Engineer: The target is a CDI immunity protein domain-containing protein from Bacillaceae: MQKIVELFHDIDCTLSPMISFYSALSDQKFLKVLHYFSEETGYGNEYYTCTFSGDLEPWEEGYVENGIEFLDGTGDTDKSVIVDYETFLTYLHKICHVYMEDHAHDKEKVMALLHKIKQNHSNED

The starting nanobody, numbered sequentially along its chain: QLQLVETGGGLVKPGGSLRLSCVVSGFPIEDLLIAWVRQAPGKELEWVSSILPELGETYYEDSVKGRFTISTDNAKNTLYLQMSSLKPEDTAVYYCAREKGSGRGGGIRFDHWGQGTQVTVSS

Co-folded model of the target and the binder:
């Protein structure tokens, strides 16, 4: 969703890896990524990665003990941010609305997945 | 507990067709992102196709597009792979597996696997 960078240009620059992740995500993969998120699992490609704590074992490189990590591997040095659940949901909700503007026929699917993602984390502080 | 059992493998001539089945138990298939993955002799595992039945989404590796069709019968809790125009390079053990995200480099993670079924394409 290429317009994400423009819509969120003025946001806290420490969140840049998260914004870049969604900006680079193709529309054709968006529903699959929401499904992954509803299972508390991440998504990655060669350049961008989102990692949940359950994705890796504690001895593996890149393990995230708390929060959700967004990594931007496009530069000379990897850049990342770890966000808490509240921040993750706040931006995911906004991203979902951006997607639905161009994909109105997917609205029920998106809202159902978003509801599941919210419910999964509402049982945790 | 989620269990996956593949059937339908066999020997087939080039240009032939075969349908693989994967019976899923312990969880409704419509709630899963489930895939076919294959391993040719001496080679690494290769993702072939995935389906997300709840959302009506299917995904295919480029070399099988137009030849293979992934589908489900939710009432039978069964995944299918219809293979046609088979080539010797399609020879592999075929597994069904539950897809659970991906990581750096785009590697798909799977947390449950069937035992596999052998497909051999030979003259």
């Amino acid at each position: 969703m290429q317009k994400i960078v423009e819509l969120f240009h003025d946001i806290d620059c420490t969140l840049s890896p998260m914004i870049s992740f969604y900006s680079a995500l193709s529309d054709q993969k968006f529903l699959k990524v929401l499904h992954y998120f509803s299972e508390e699992t991440g998504y990655g490609n060669e350049y961008y990665t989102c990692t949940f704590s359950g994705d890796l074992e504690p001895w593996e490189e890149g393990y995230v003990e708390n929060g959700i990590e967004f990594l931007d591997g496009t530069g000379d040095t990897d850049k990342s941010v770890i966000v808490d659940y509240e921040t993750f949901l706040t931006y995911l909700h906004k991203i979902c609305h951006v997607y639905m503007e161009d994909h109105a026929h997917d609205k029920e699917k998106v809202m159902a997945l978003l509801h599941k993602i919210k419910q999964n984390h509402s049982n945790e502080d | 507990q989620l269990q996956l059992v593949e059937t339908g493998g066999g020997l087939v001539k080039p240009g032939g067709s075969l349908r693989l089945s994967c019976v899923v138990s312990g969880f409704p298939i419509e709630d899963l992102l489930i895939a076919w993955v294959r391993q040719a002799p001496g080679k690494e595992l290769e993702w072939v196709s995935s389906i997300l039945p709840e959302l009506g989404e299917t995904y295919y590796e480029d070399s099988v597009k137009g030849r293979f069709t992934i589908s489900t019968d939710n009432a039978k809790n069964t995944l299918y792979l219809q293979m046609s125009s088979l080539k010797p390079e399609d020879t592999a053990v075929y597994y069904c597996a539950r897809e659970k995200g991906s990581g750096r480099g785009g590697g798909i993670r799977f947390d449950h696997w069937g035992q596999g079924t052998q497909v051999t394409v030979s003259s």

Analyst: All structures and binding changes here are computed predictions, not laboratory measurements.

Engineer: The binder's Leu33 rests against target Lys32, His35 and Tyr36, and its Ser102 hydrogen-bonds to target Gly42 and Gly44. Could L33A with S102I give a tighter hold?

Analyst: No, a far looser hold is predicted. No reliable pose emerges, so neither substitution can be singled out.

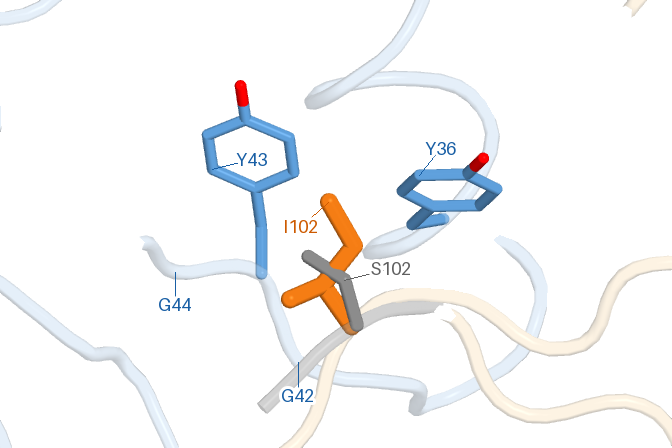
S102I near target Tyr36, Gly42 and Gly44, with the old side chain gray, the new one orange and target residues blue. The close-ups each come from a single predicted structure, whose polar contacts are dashed; the discussion ignores those that don't recur across predictions.

Engineer: Binder Arg98 forms a salt bridge with target Glu39, while binder Gly101 grazes target Tyr36, Thr41 and Gly42. What happens with R98F and G101N?

Analyst: Predicted binding deteriorates sharply, and the binder's placement becomes uncertain. Losing the charge or crowding the glycine's position could be responsible.

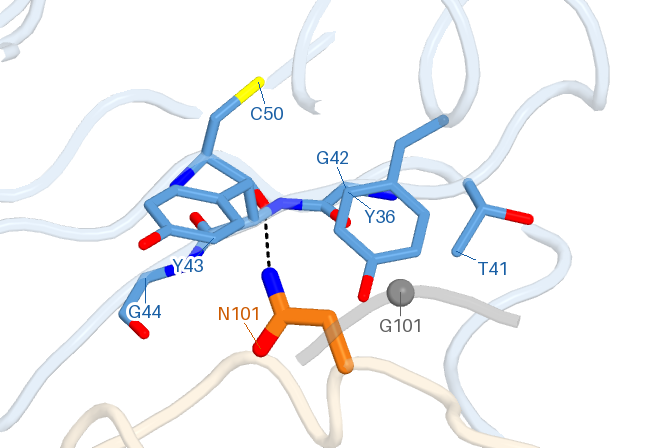
G101N near target Tyr36, Thr41 and Gly42.

Engineer: Binder Leu32 in CDR1 and Glu54 in CDR2 have no steady target contacts. Do L32Y and E54Y favour or disfavour complex formation?

Analyst: It is strongly favoured in the prediction, and this becomes the incumbent, the design to build on. Tyr54 hydrogen-bonds to target His35, and Tyr32 brushes target His35 and Glu39. Binder Arg104 gains a salt bridge to target Asp78, while binder Arg98 loses its own. The tyrosines plausibly reach the target helix better, though their contributions are not separated.

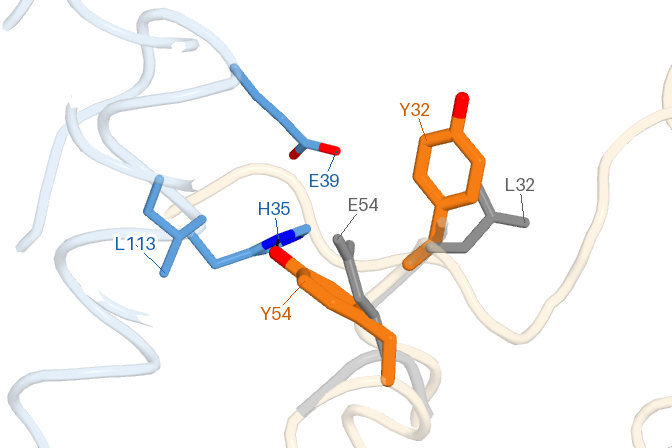
E54Y and L32Y near target His35, Glu39 and Leu113.

Engineer: Binder Leu33 now touches target Lys32 and Tyr36, and binder Leu55 lies against target Leu31, Lys109 and Leu113. Your call on L33A with L55I: keep, cut, or indifferent?

Analyst: Indifferent; predicted binding is about flat, so the incumbent stays. Ala33 still touches target Tyr36 and adds a backbone hydrogen bond to target Glu39. Ile55 keeps leucine's neighbours but loses a backbone bond to target Lys109. Gains and losses may cancel.

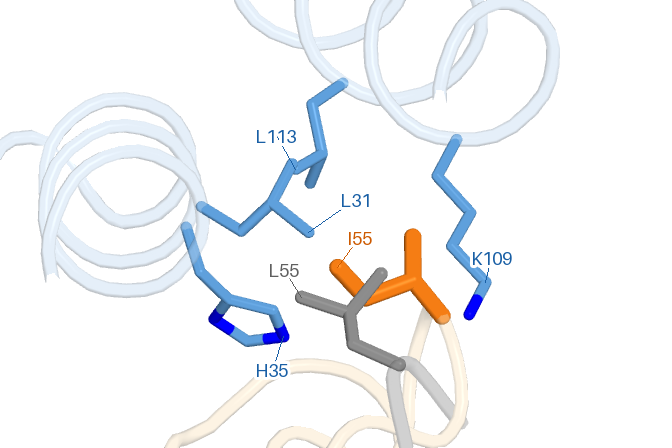
L55I near target Leu31, Lys109 and Leu113.

Engineer: Binder Tyr32 brushes target His35 and Glu39, and Gly103 in CDR3 skims target Gly44, Asn45 and Thr49. Is binding lower or higher after Y32N and G103N?

Analyst: Much lower, as modelled. Both asparagines make only light contact, and binder Ser102 loses its backbone pairing with target Gly44. Replacing glycine may distort CDR3, though losing the tyrosine could also matter.

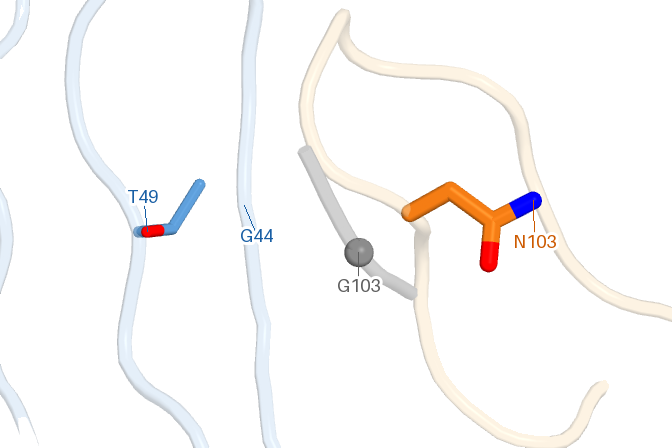
G103N near target Gly44 and Thr49.

Engineer: Binder Gly105 pairs backbone to backbone with target Asn45. Statement: G105R would impair recognition. True?

Analyst: True, recognition is predicted to suffer. Arg105 keeps that hydrogen bond, so the contacts don't explain the drop.

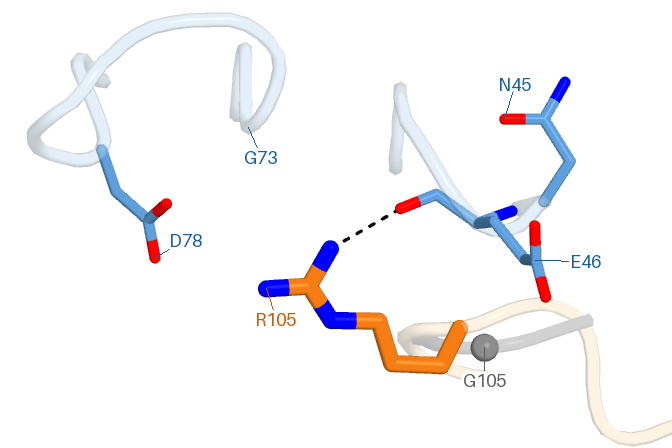
G105R near target Asn45, Glu46 and Asp78.

Engineer: Back to binder Gly103, lightly touching target Gly44, Asn45 and Thr49. Could G103F alone tighten the hold?

Analyst: No, the computed hold is far looser. The ring only grazes the target, while the binder's Lys100 and Arg104 lose their salt bridges to target Glu39 and Asp78, the arginine switching to target Glu69. Accommodating the bulk probably disturbs the loop.

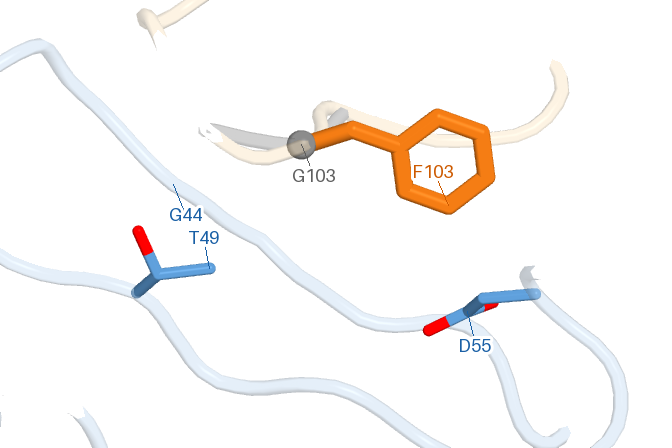
G103F near target Gly44, Thr49 and Asp55.

Engineer: Binder Asp31 just reaches target His35. Binder Ser102 pairs with the backbone of target Gly42 and Gly44, its hydroxyl also bonding to the latter. What happens with D31L and S102N?

Analyst: Binding is expected to deteriorate. Leu31 remains a marginal contact, and Asn102 keeps the bond to target Gly42 but loses those to Gly44. Serine's short side chain may fit this loop better, although the round does not isolate it.

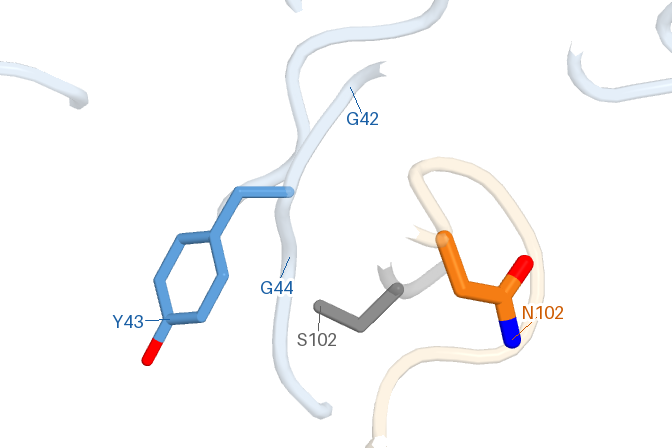
S102N near target Gly42, Tyr43 and Gly44.

Engineer: G103T puts a smaller residue than phenylalanine where the binder's glycine skims target Gly44, Asn45 and Thr49. Is complex formation favoured or disfavoured?

Analyst: Heavily disfavoured, by prediction. Thr103 makes only glancing contact with target Gly44 and Asn45. Since amide, aromatic and small branched side chains all fare poorly, I infer that the position needs glycine's compactness or its unusual backbone freedom.

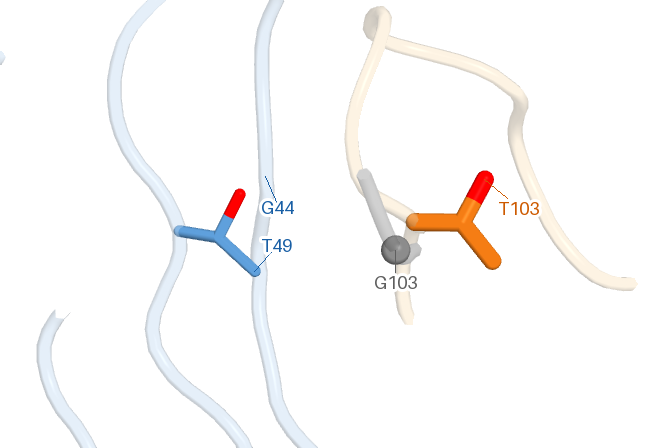
G103T near target Gly44 and Thr49.

Engineer: Binder Leu33 sits against target Lys32 and Tyr36, and binder Leu52 against target His35. Keep, cut, or indifferent on L33H with L52D?

Analyst: Cut; predicted binding worsens greatly, leaving no trustworthy pose to inspect. Burying polar groups where leucines covered the helix may cost too much, because they must first shed water.

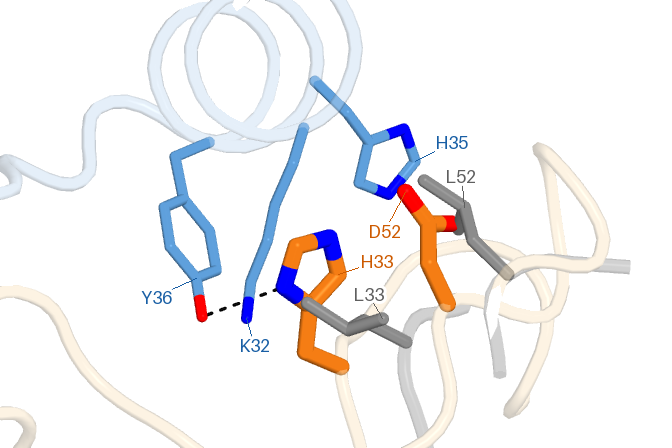
L33H and L52D near target Lys32, His35 and Tyr36.

Engineer: Binder Asp31 grazes target His35, and binder Gly106 grazes target Gly44, Asn45 and Glu46. Is binding lower or higher after D31T and G106F?

Analyst: Lower, in the prediction. Thr31 still brushes target His35, but Phe106 finds no steady partner. The pose shifts, and binder Tyr54 loses its hydrogen bond. Extra bulk in CDR3 may cause the shift, but either substitution could contribute.

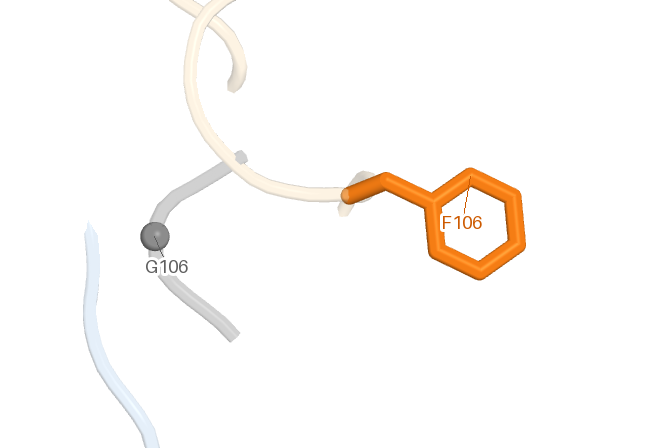
G106F with the old binder laid onto the new pose and no target residue close enough to draw.

Engineer: Binder Leu52 leans on target His35. Statement: L52I would impair recognition. True?

Analyst: Not true; modelled recognition improves, and L52I joins the incumbent. Ile52 contacts target Lys32 as well as His35, and the binder's Leu33 and Tyr54 also settle against that histidine. Isoleucine stays hydrophobic but branches nearer the backbone, which seems to fit this helix face more snugly.

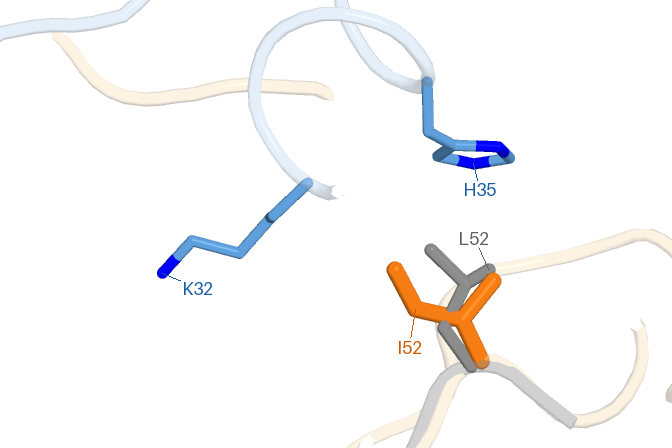
L52I near target Lys32 and His35.

Engineer: Binder Arg109 lies against target Asp55 and forms a salt bridge with it, while binder Asp31 still skims target His35. Could D31H with R109K give a tighter hold?

Analyst: No, a looser one is predicted. His31 stays peripheral, and the binder's new Lys109 hydrogen-bonds to the backbone of target Asp55 without the salt bridge. Arginine's longer reach and flat charged group may matter beyond charge alone, though D31H could share the blame.

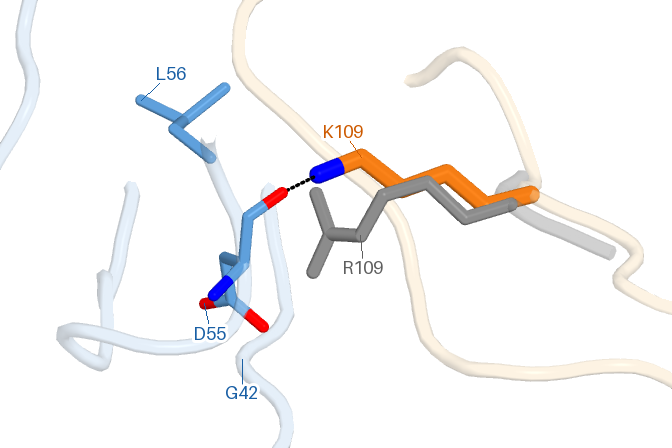
R109K near target Gly42, Asp55 and Leu56.

Engineer: The binder's Ser102 bonds to target Gly42 and Gly44, and its Gly105 to target Asn45. What happens when it carries S102K and G105A?

Analyst: Computed binding deteriorates. Lys102 retains only the bond to target Gly42, Ala105 has no steady contact, and binder Arg109 loses its salt bridge. Together, the larger side chains probably spoil the close backbone pairing between the loops.

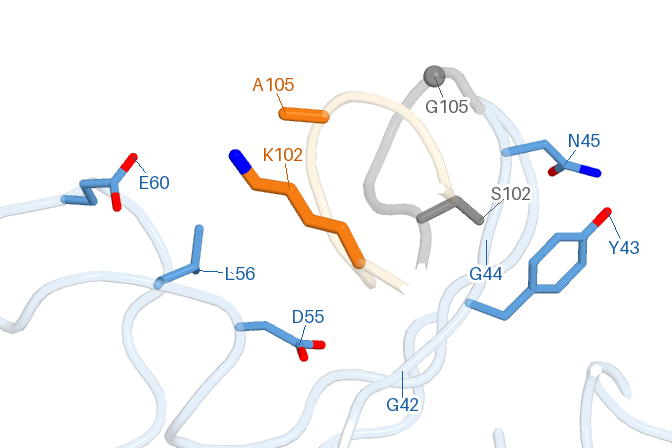
S102K and G105A near target Gly42, Gly44, Asn45 and Asp55.

Engineer: Binder Leu33 touches target Lys32, His35 and Tyr36, whereas binder Gly107 has no stable contact. Do L33A and G107R favour or disfavour the complex?

Analyst: They are predicted to favour it, and both enter the incumbent. Ala33 makes a backbone hydrogen bond to target His35. Binder Glu99 gains a salt bridge to target Lys32 and binder Tyr59 reaches target Lys29, although binder Lys100 lets go of target Glu39. Alanine may let its neighbours settle differently. Arg107 has no steady partner, so contacts don't explain any part it plays.

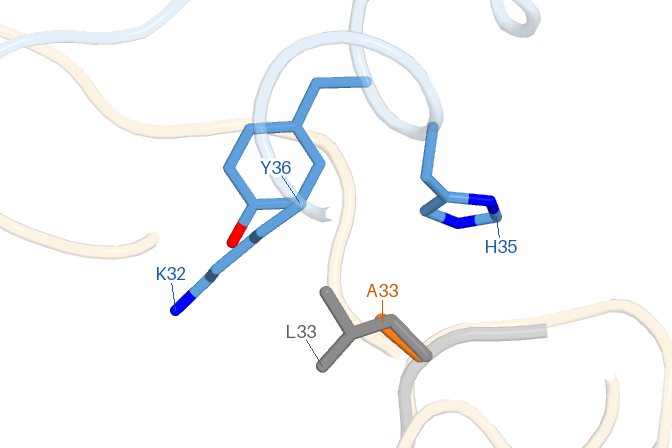
L33A near target Lys32, His35 and Tyr36.

Engineer: Binder Leu55 nestles among target Leu31, Lys109 and Leu113, with a backbone bond to that lysine, and binder Arg107 has no lasting contact. Keep, cut, or indifferent on L55I with R107G?

Analyst: Cut; predicted binding worsens greatly. Ile55 loses target Leu31 and the backbone bond, and binder Tyr54 loses its hold on target His35. L55I was tolerated alongside L33A earlier, which hints that Arg107 matters, but the background differs and neither substitution is isolated.

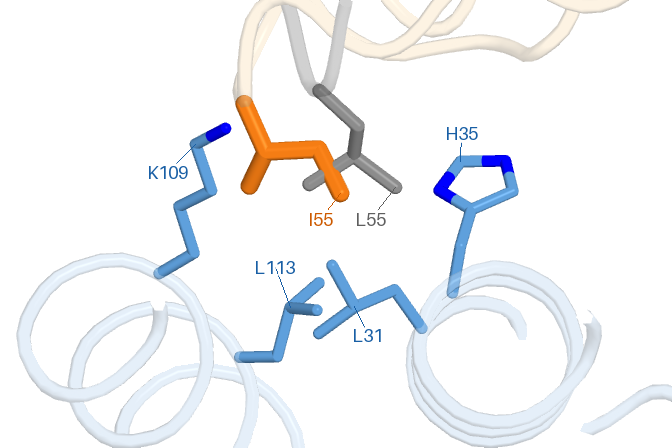
L55I near target Leu31, His35, Lys109 and Leu113.

Engineer: Which design ranks best overall?

Analyst: The one carrying L32Y, L33A, L52I, E54Y and G107R, predicted to bind far better than the start, with a confidently modelled interface: QLQLVETGGGLVKPGGSLRLSCVVSGFPIEDYAIAWVRQAPGKELEWVSSIIPYLGETYYEDSVKGRFTISTDNAKNTLYLQMSSLKPEDTAVYYCAREKGSGRGGRIRFDHWGQGTQVTVSS

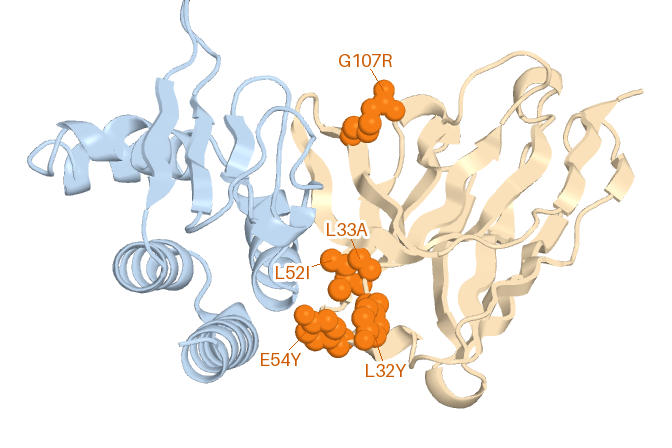
The final complex, with the target pale blue, the binder pale orange and side chains that differ from the start as orange spheres.

Engineer: What does this target want from a binder?

Analyst: On its helices, the predictions favour hydrophobic and aromatic side chains from CDR2: Ile52 against target Lys32 and His35, Tyr54 bonding to target His35, Leu55 among target Leu31, Lys109 and Leu113, and Tyr59 against target Lys29 and Lys32. Nearby, binder Ala33 offers a backbone bond, and binder Glu99 supplies a negative charge for target Lys32.

On its loops, they favour a slim CDR3 that pairs backbone to backbone: binder Ser102 with target Gly42 and Gly44, and binder Gly105 with target Asn45, supported by binder Arg109 on target Asp55.

They argue most directly against replacing binder Gly103 or putting arginine at 105. Paired substitutions also caution against enlarging binder positions 101, 102 and 106, placing polar residues at 33 and 52, or swapping the binder's Arg109 for lysine.